# Shaping a minibinder against a DUF4440 protein

A methionine, flanked on its helix by a valine and a leucine, marks this site on a DUF4440 domain-containing protein from Pseudomonadota. Together they offer a nonpolar surface, with aspartates close by.

Target sequence: MQTADTSLLQVLQSLEVELHKPAARSDAGRLDALLHDDFREFGLSGAFYTKVDIMLRLPAEAQHAVVVADRFELRRLGECVVLLTYRSARRLPDGNLDGFARRSSVWEHSSLGWQMSFHQGTPTAPYEPGDGIAAADFGEGDR

Starting minibinder, 63 residues: QHYTGKELFKRYKGLLPFYDKAVELIKEGKSDEEILKILKKEGSNVPRSFLRYIREDVEEENQ

Every complex described here was modelled, and every outcome was predicted from those models rather than measured.

At the start, that methionine, target M55, met binder Y12 in a loop and binder F50 on helix 4. The binder's first helix placed L8 and R11 against target L56, while its P47, R48 and S49 gathered around target D32. Each variant was made from the best design so far, called the current lead.

## 1. L8Q and P47Y

The variant with L8Q and P47Y came out behind the starting design in the prediction. Binder L8 had rested on target L56, and P47 on target A28 and D32. No reliable pose emerged, so either the polar glutamine or the bulky tyrosine could have been responsible.

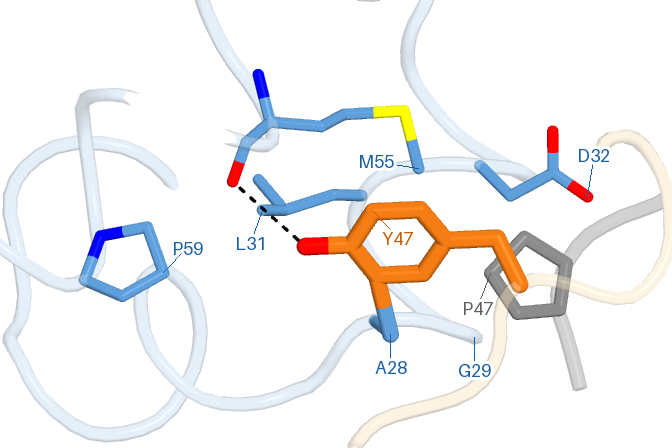
P47Y near target A28 and D32, with the old side chain gray, the new one orange and target residues blue. Dashes in these pictures mark polar contacts in a single prediction; a bond that most other predictions lack is treated as absent in the text.

## 2. F50L and Y53M

Pairing F50L with Y53M also put the design behind. The original helix 4 rings had covered target M55 and V52, respectively. The variant could not be placed confidently, hinting that nonpolar character alone was not enough at one or both positions.

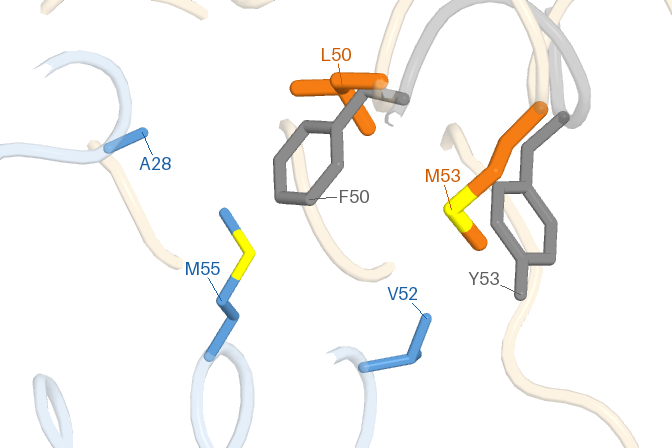
F50L and Y53M beside target A28, V52 and M55.

## 3. L8F and R11L

L8F with R11L trailed the current lead. Both original residues had touched target L56, and the arginine had hydrogen-bonded to its backbone. A leucine side chain cannot make that bond, and phenylalanine needs more room, but an uncertain pose left the cause open.

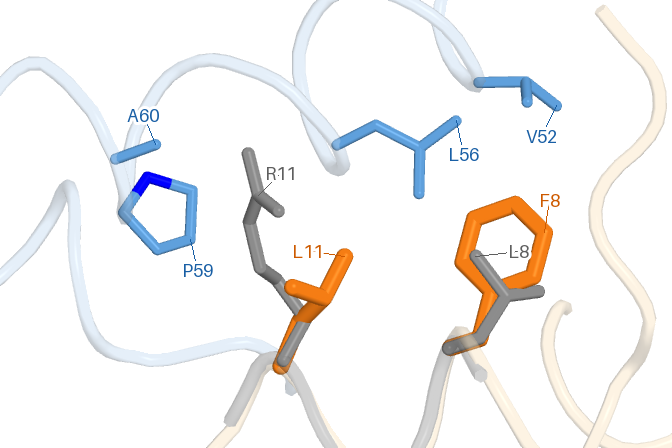
L8F and R11L near target V52, L56 and P59.

## 4. L8T and R11A

The prediction placed L8T with R11A behind as well, so the starting design stayed. Shortening both side chains may have left target L56 poorly covered, although there was no dependable pose to confirm this.

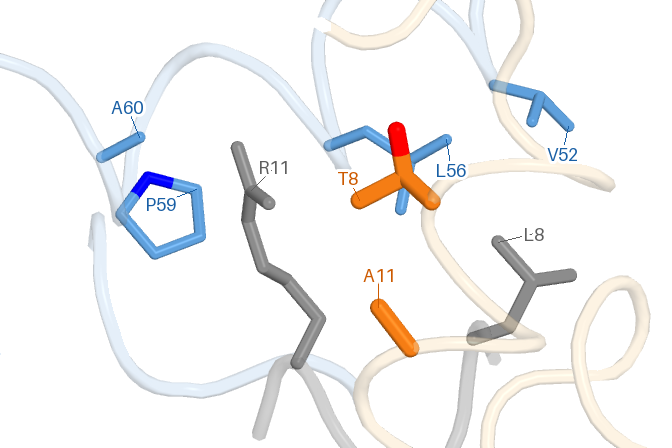
L8T and R11A overlaid on the earlier pose, near target V52, L56 and P59.

## 5. S49Y

S49Y came out ahead and became the current lead. Serine had offered only a hydrogen bond to target D32. Tyrosine bonded to D32 through its backbone, lay against target D37, K51, V52 and M55, and hydrogen-bonded to the V52 backbone. A broad ring with a polar tip probably suited this mixed surface. Elsewhere, binder N45 gained a hydrogen bond to target D27, and binder F50 reached target A28.

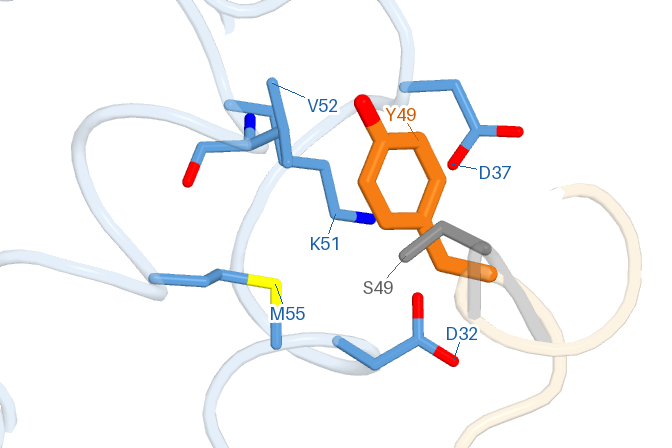
S49Y among target D32, D37, K51, V52 and M55.

## 6. Y49L

Y49L fell behind the new lead. Leucine still touched target K51 and V52 but gave up the tyrosine's hydrogen bonds and its reach to target D37 and M55. The recent gains at binder N45 and F50 also vanished, though binder L15 met target A28. Position 49 apparently needed more than a greasy side chain.

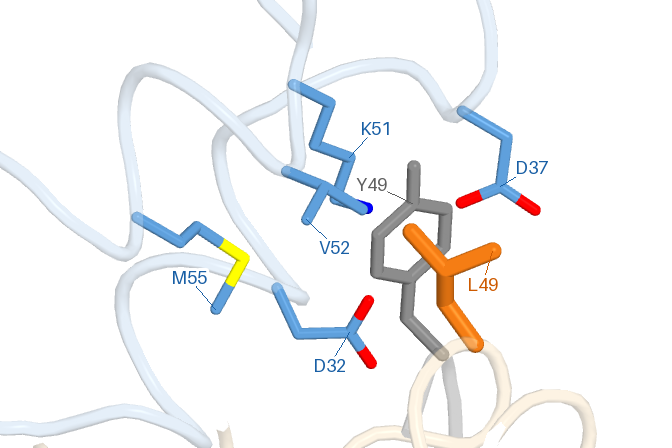
Y49L beside target D37, K51, V52 and M55.

## 7. E7R and Y12R

Together, E7R and Y12R came out far behind. Binder Y12 had spread across target S26, D27, A28, L31, M55 and P59. Arginine kept the hydrogen bond to the M55 backbone but packed only against target A28 and L56, and binder Y49 lost its bond to target V52. Since binder E7 had merely grazed the target, the missing ring was the likelier cause.

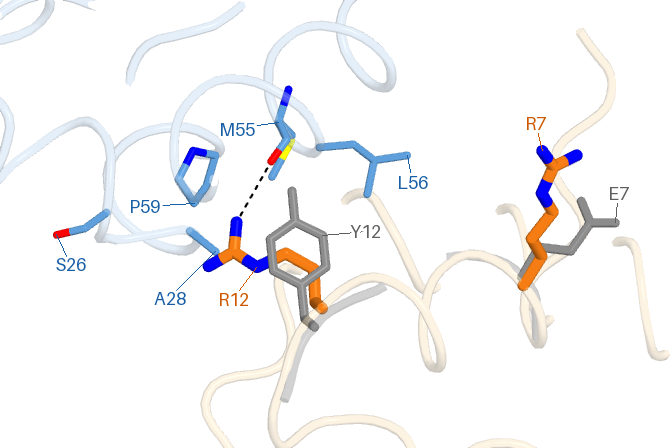
E7R and Y12R near target A28, M55 and L56, with the old binder laid onto the new pose.

## 8. P47H

P47H alone left the design far behind in the prediction. The binder's loop proline had fitted against target A28 and D32, whereas histidine yielded no trustworthy pose. Proline's compact ring and restricted backbone may have helped seat the start of helix 4.

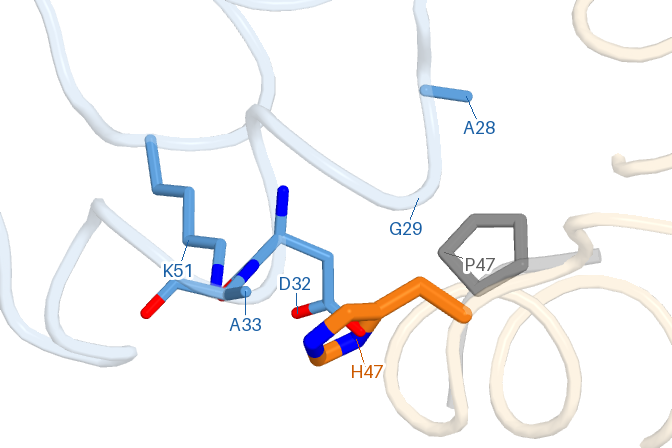
P47H overlaid on the earlier pose, near target A28, G29 and D32.

## 9. E7M and Y12R

Combining E7M with Y12R landed far behind, with no settled pose. Arginine at binder position 12 had now fared badly alongside two different replacements of the peripheral E7, again suggesting that the tyrosine's packing between target A28 and M55 mattered.

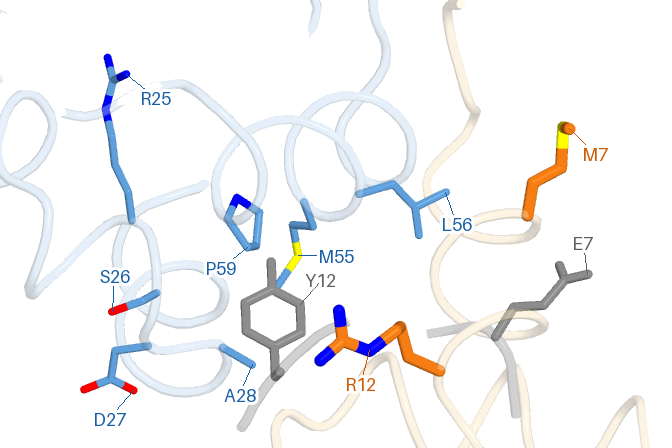
E7M and Y12R on the earlier pose, beside target A28, M55, L56 and P59.

## 10. K41E and R48S

K41E with R48S moved ahead, and both were carried forward. In the preceding lead, binder R48 had formed salt bridges with target D32 and D37, but close to the positive target K51. Serine only brushed D32, and position 41 had no lasting contact before or after. Binder L8 gained target M55, while binder Y3 left the interface. Relief of charge repulsion may have helped, but the contacts did not clearly explain the gain.

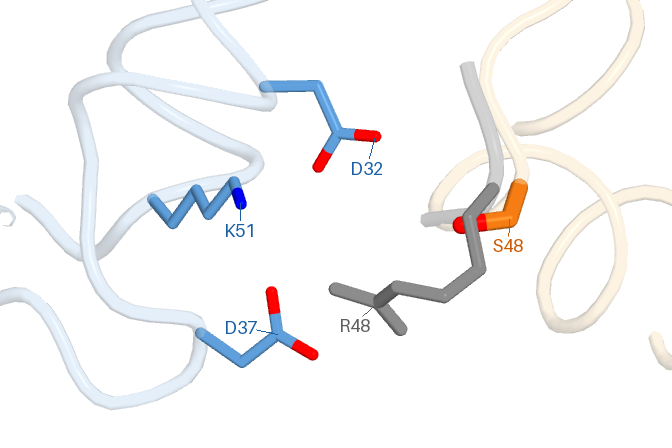
R48S beside target D32, D37 and K51.

## 11. F9Y, R11K, Y12L and S48E

The variant carrying F9Y, R11K, Y12L and S48E finished far behind. It lacked a credible pose. Losing the binder's Y12 ring was one plausible cause, and placing glutamate near the acidic target D32 was another, but their effects could not be separated.

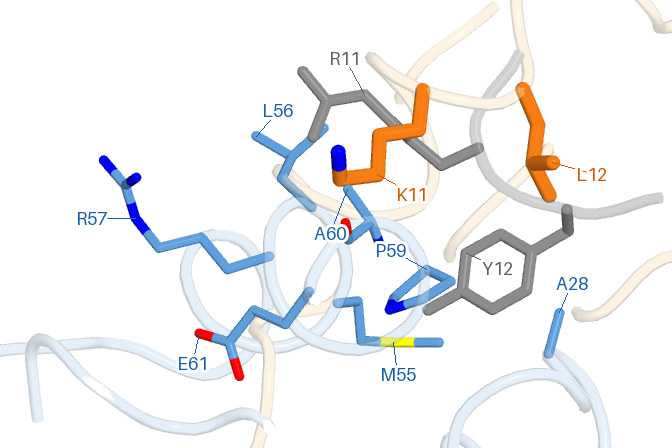
Y12L and R11K on the earlier pose, near target A28, M55, L56 and P59.

## 12. F9M and R11T

F9M and R11T came out ahead and joined the current lead. Threonine gave up arginine's hydrogen bond to the target L56 backbone, yet still packed against L56 and added target P59. Its short, branched side chain may have suited that nonpolar patch. Binder position 9 made no steady contact, though an indirect contribution remained possible.

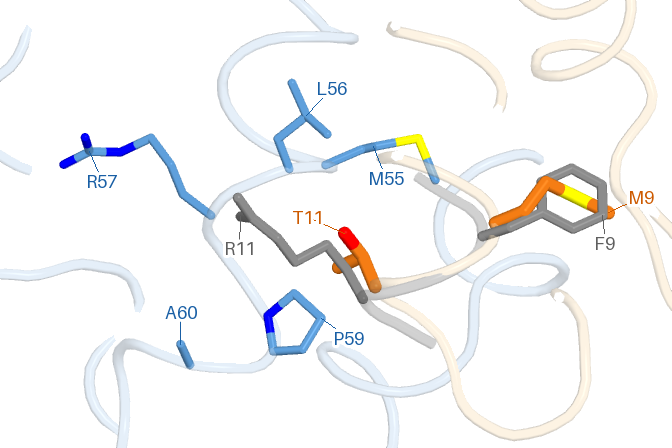
R11T and F9M with target M55, L56 and P59.

## 13. H2P, Y3F, S48R and R55K

The prediction put H2P, Y3F, S48R and R55K ahead, and all four were kept. Only position 48 steadily touched the target. Serine had by then been hydrogen-bonding to target D32; arginine kept the backbone bond and restored the salt bridges to target D32 and D37, again near K51. Variants removing and restoring this arginine had both advanced, so it could not be given the credit.

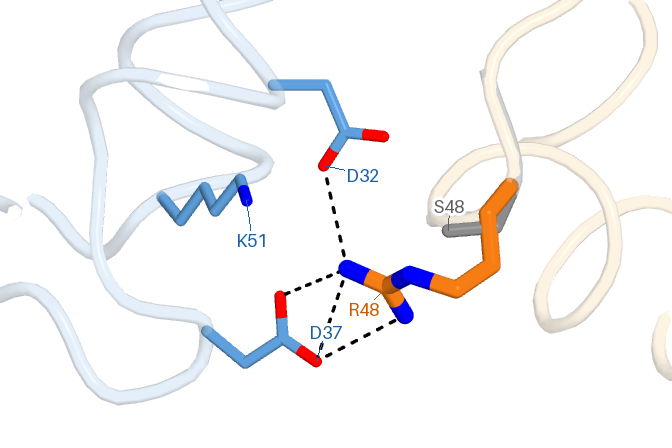
S48R beside target D32, D37 and K51.

## 14. E7K, Y12E, Y49L and R52Y

With E7K, Y12E, Y49L and R52Y, the design dropped far behind. Its pose was unresolved. Binder E7 and R52 had contributed little contact, so suspicion fell on removing both tyrosines from around target M55, one of them for a charged glutamate.

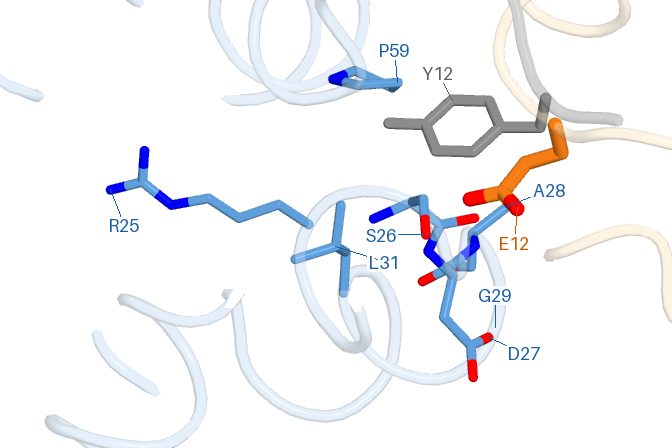
Y12E overlaid on the earlier pose, among target S26, D27, A28 and L31.

## 15. T11A and Y12L

T11A plus Y12L came out far behind. Alanine offered less surface for target L56 and P59, and leucine lacked the tyrosine's ring and hydroxyl. Reduced packing was a reasonable inference, although no convincing complex was modelled.

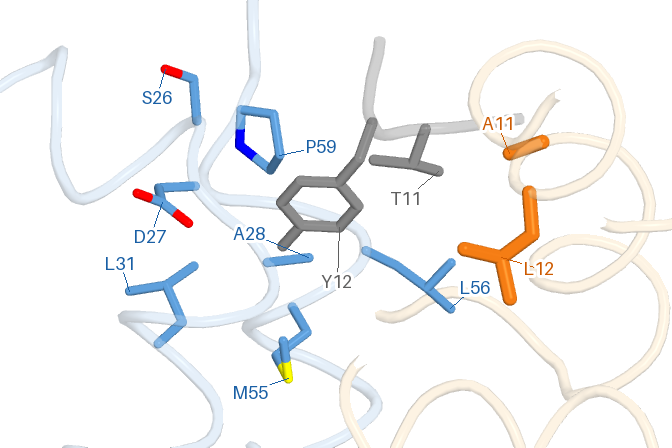
T11A and Y12L on the earlier pose, near target A28, M55, L56 and P59.

## 16. R48K

R48K finished about level with the current lead, which kept its arginine. Lysine preserved the hydrogen bond from the binder backbone to target D32 but made neither salt bridge. Those charge pairs seemed to add little overall, perhaps because repulsion from target K51 offset them.

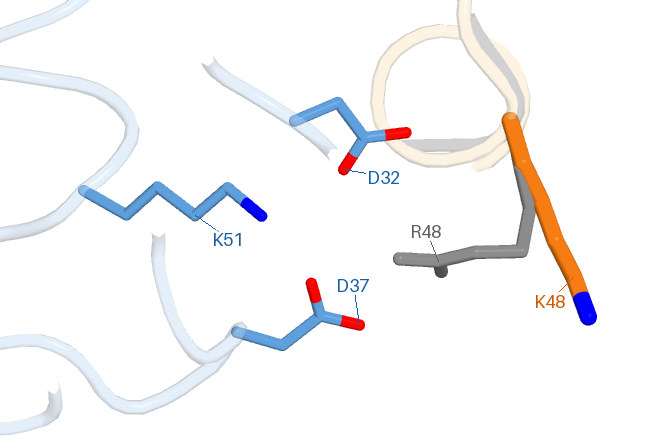
R48K beside target D32, D37 and K51.

## 17. E7A, L8M, F50W and Y53N

The combination of E7A, L8M, F50W and Y53N fell far behind. Between them, binder L8, F50 and Y53 had covered target A28, V52, M55 and L56. A bulkier tryptophan or polar asparagine could have spoiled that fit, but without a reliable pose no single cause stood out.

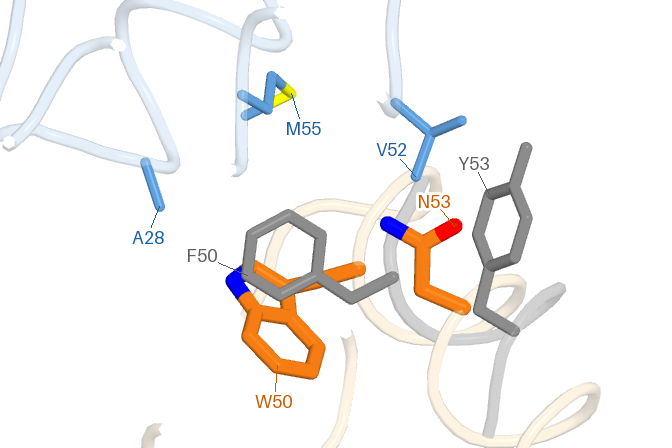
F50W and Y53N on the earlier pose, beside target A28, V52 and M55.

## 18. Y12L

Y12L by itself came out far behind in the prediction, isolating a replacement previously tried only in company. The binder could no longer be placed with confidence. Leucine presumably could not span the target from S26 and L31 to M55 and P59, and its side chain offered no hydrogen bond.

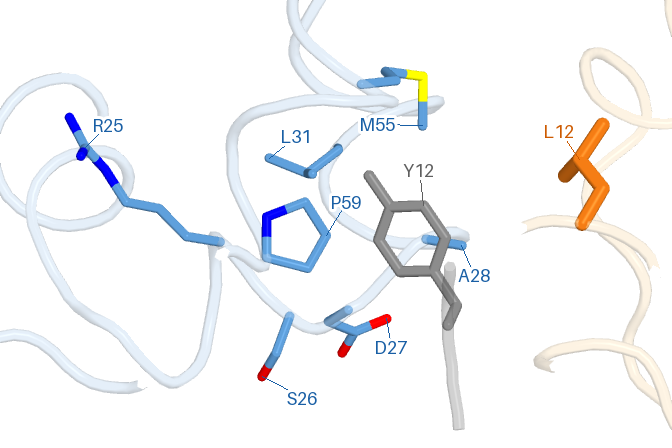
Y12L on the earlier pose, among target S26, A28, L31, M55 and P59.

## 19. L8M and Y49L

L8M with Y49L ended far behind. Binder position 8 lost target V52 and M55, keeping only L56, while position 49 lost its hydrogen bonds and retained only target K51 and V52. Binder R48's salt bridges disappeared too, although binder F3 reached target V52 and L56. The setback exceeded that of Y49L alone on an earlier lead, suggesting an added cost from L8M.

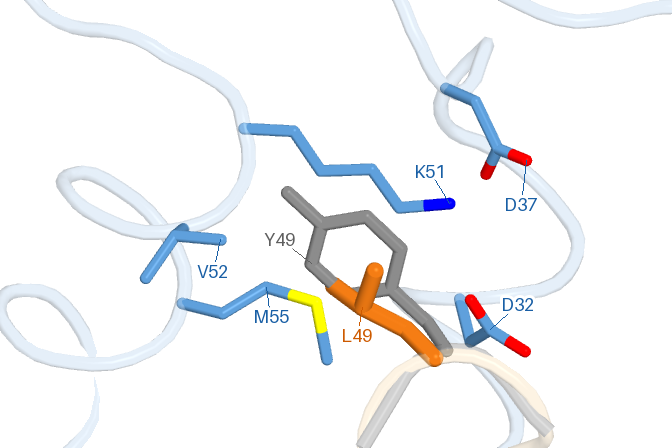
Y49L with target D32, D37, K51, V52 and M55.

## The final design

Variant 13 was the best overall, far ahead of the start in the prediction and with a confidently modelled interface. It carried H2P, Y3F, F9M, R11T, K41E, S49Y and R55K.

Final sequence: QPFTGKELMKTYKGLLPFYDKAVELIKEGKSDEEILKILKEEGSNVPRYFLRYIKEDVEEENQ

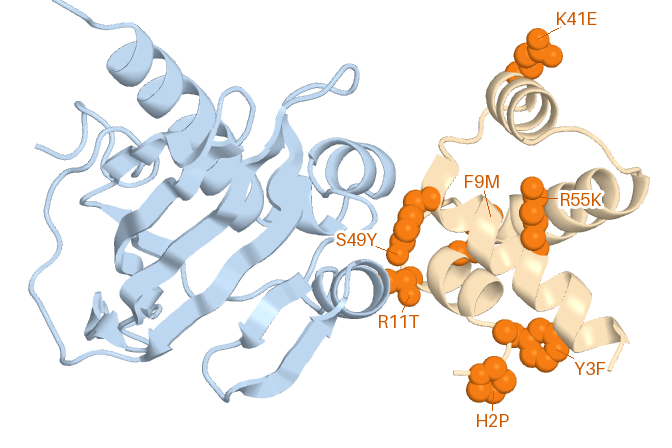
The final complex, with the target pale blue, the binder pale orange and side chains that differ from the start as orange spheres.

## What this target wants from a binder

The predictions favored tyrosines at binder positions 12 and 49, each combining broad packing around target M55 with a hydrogen bond to the target backbone. They also favored a compact proline at 47, against target A28 and D32. Single replacements supported all three choices.

Less directly, they favored leucine at 8, threonine at 11, phenylalanine at 50 and tyrosine at 53, together covering target V52, M55, L56 and P59. Binder position 48 was more tolerant, with arginine and lysine faring alike and both holding target D32 through the backbone.

The changes to avoid, as predicted, were leucine in place of either key tyrosine, a charged residue at 12 and a large aromatic ring at 47. Every combination that altered binder L8, or F50 and Y53, also came out behind.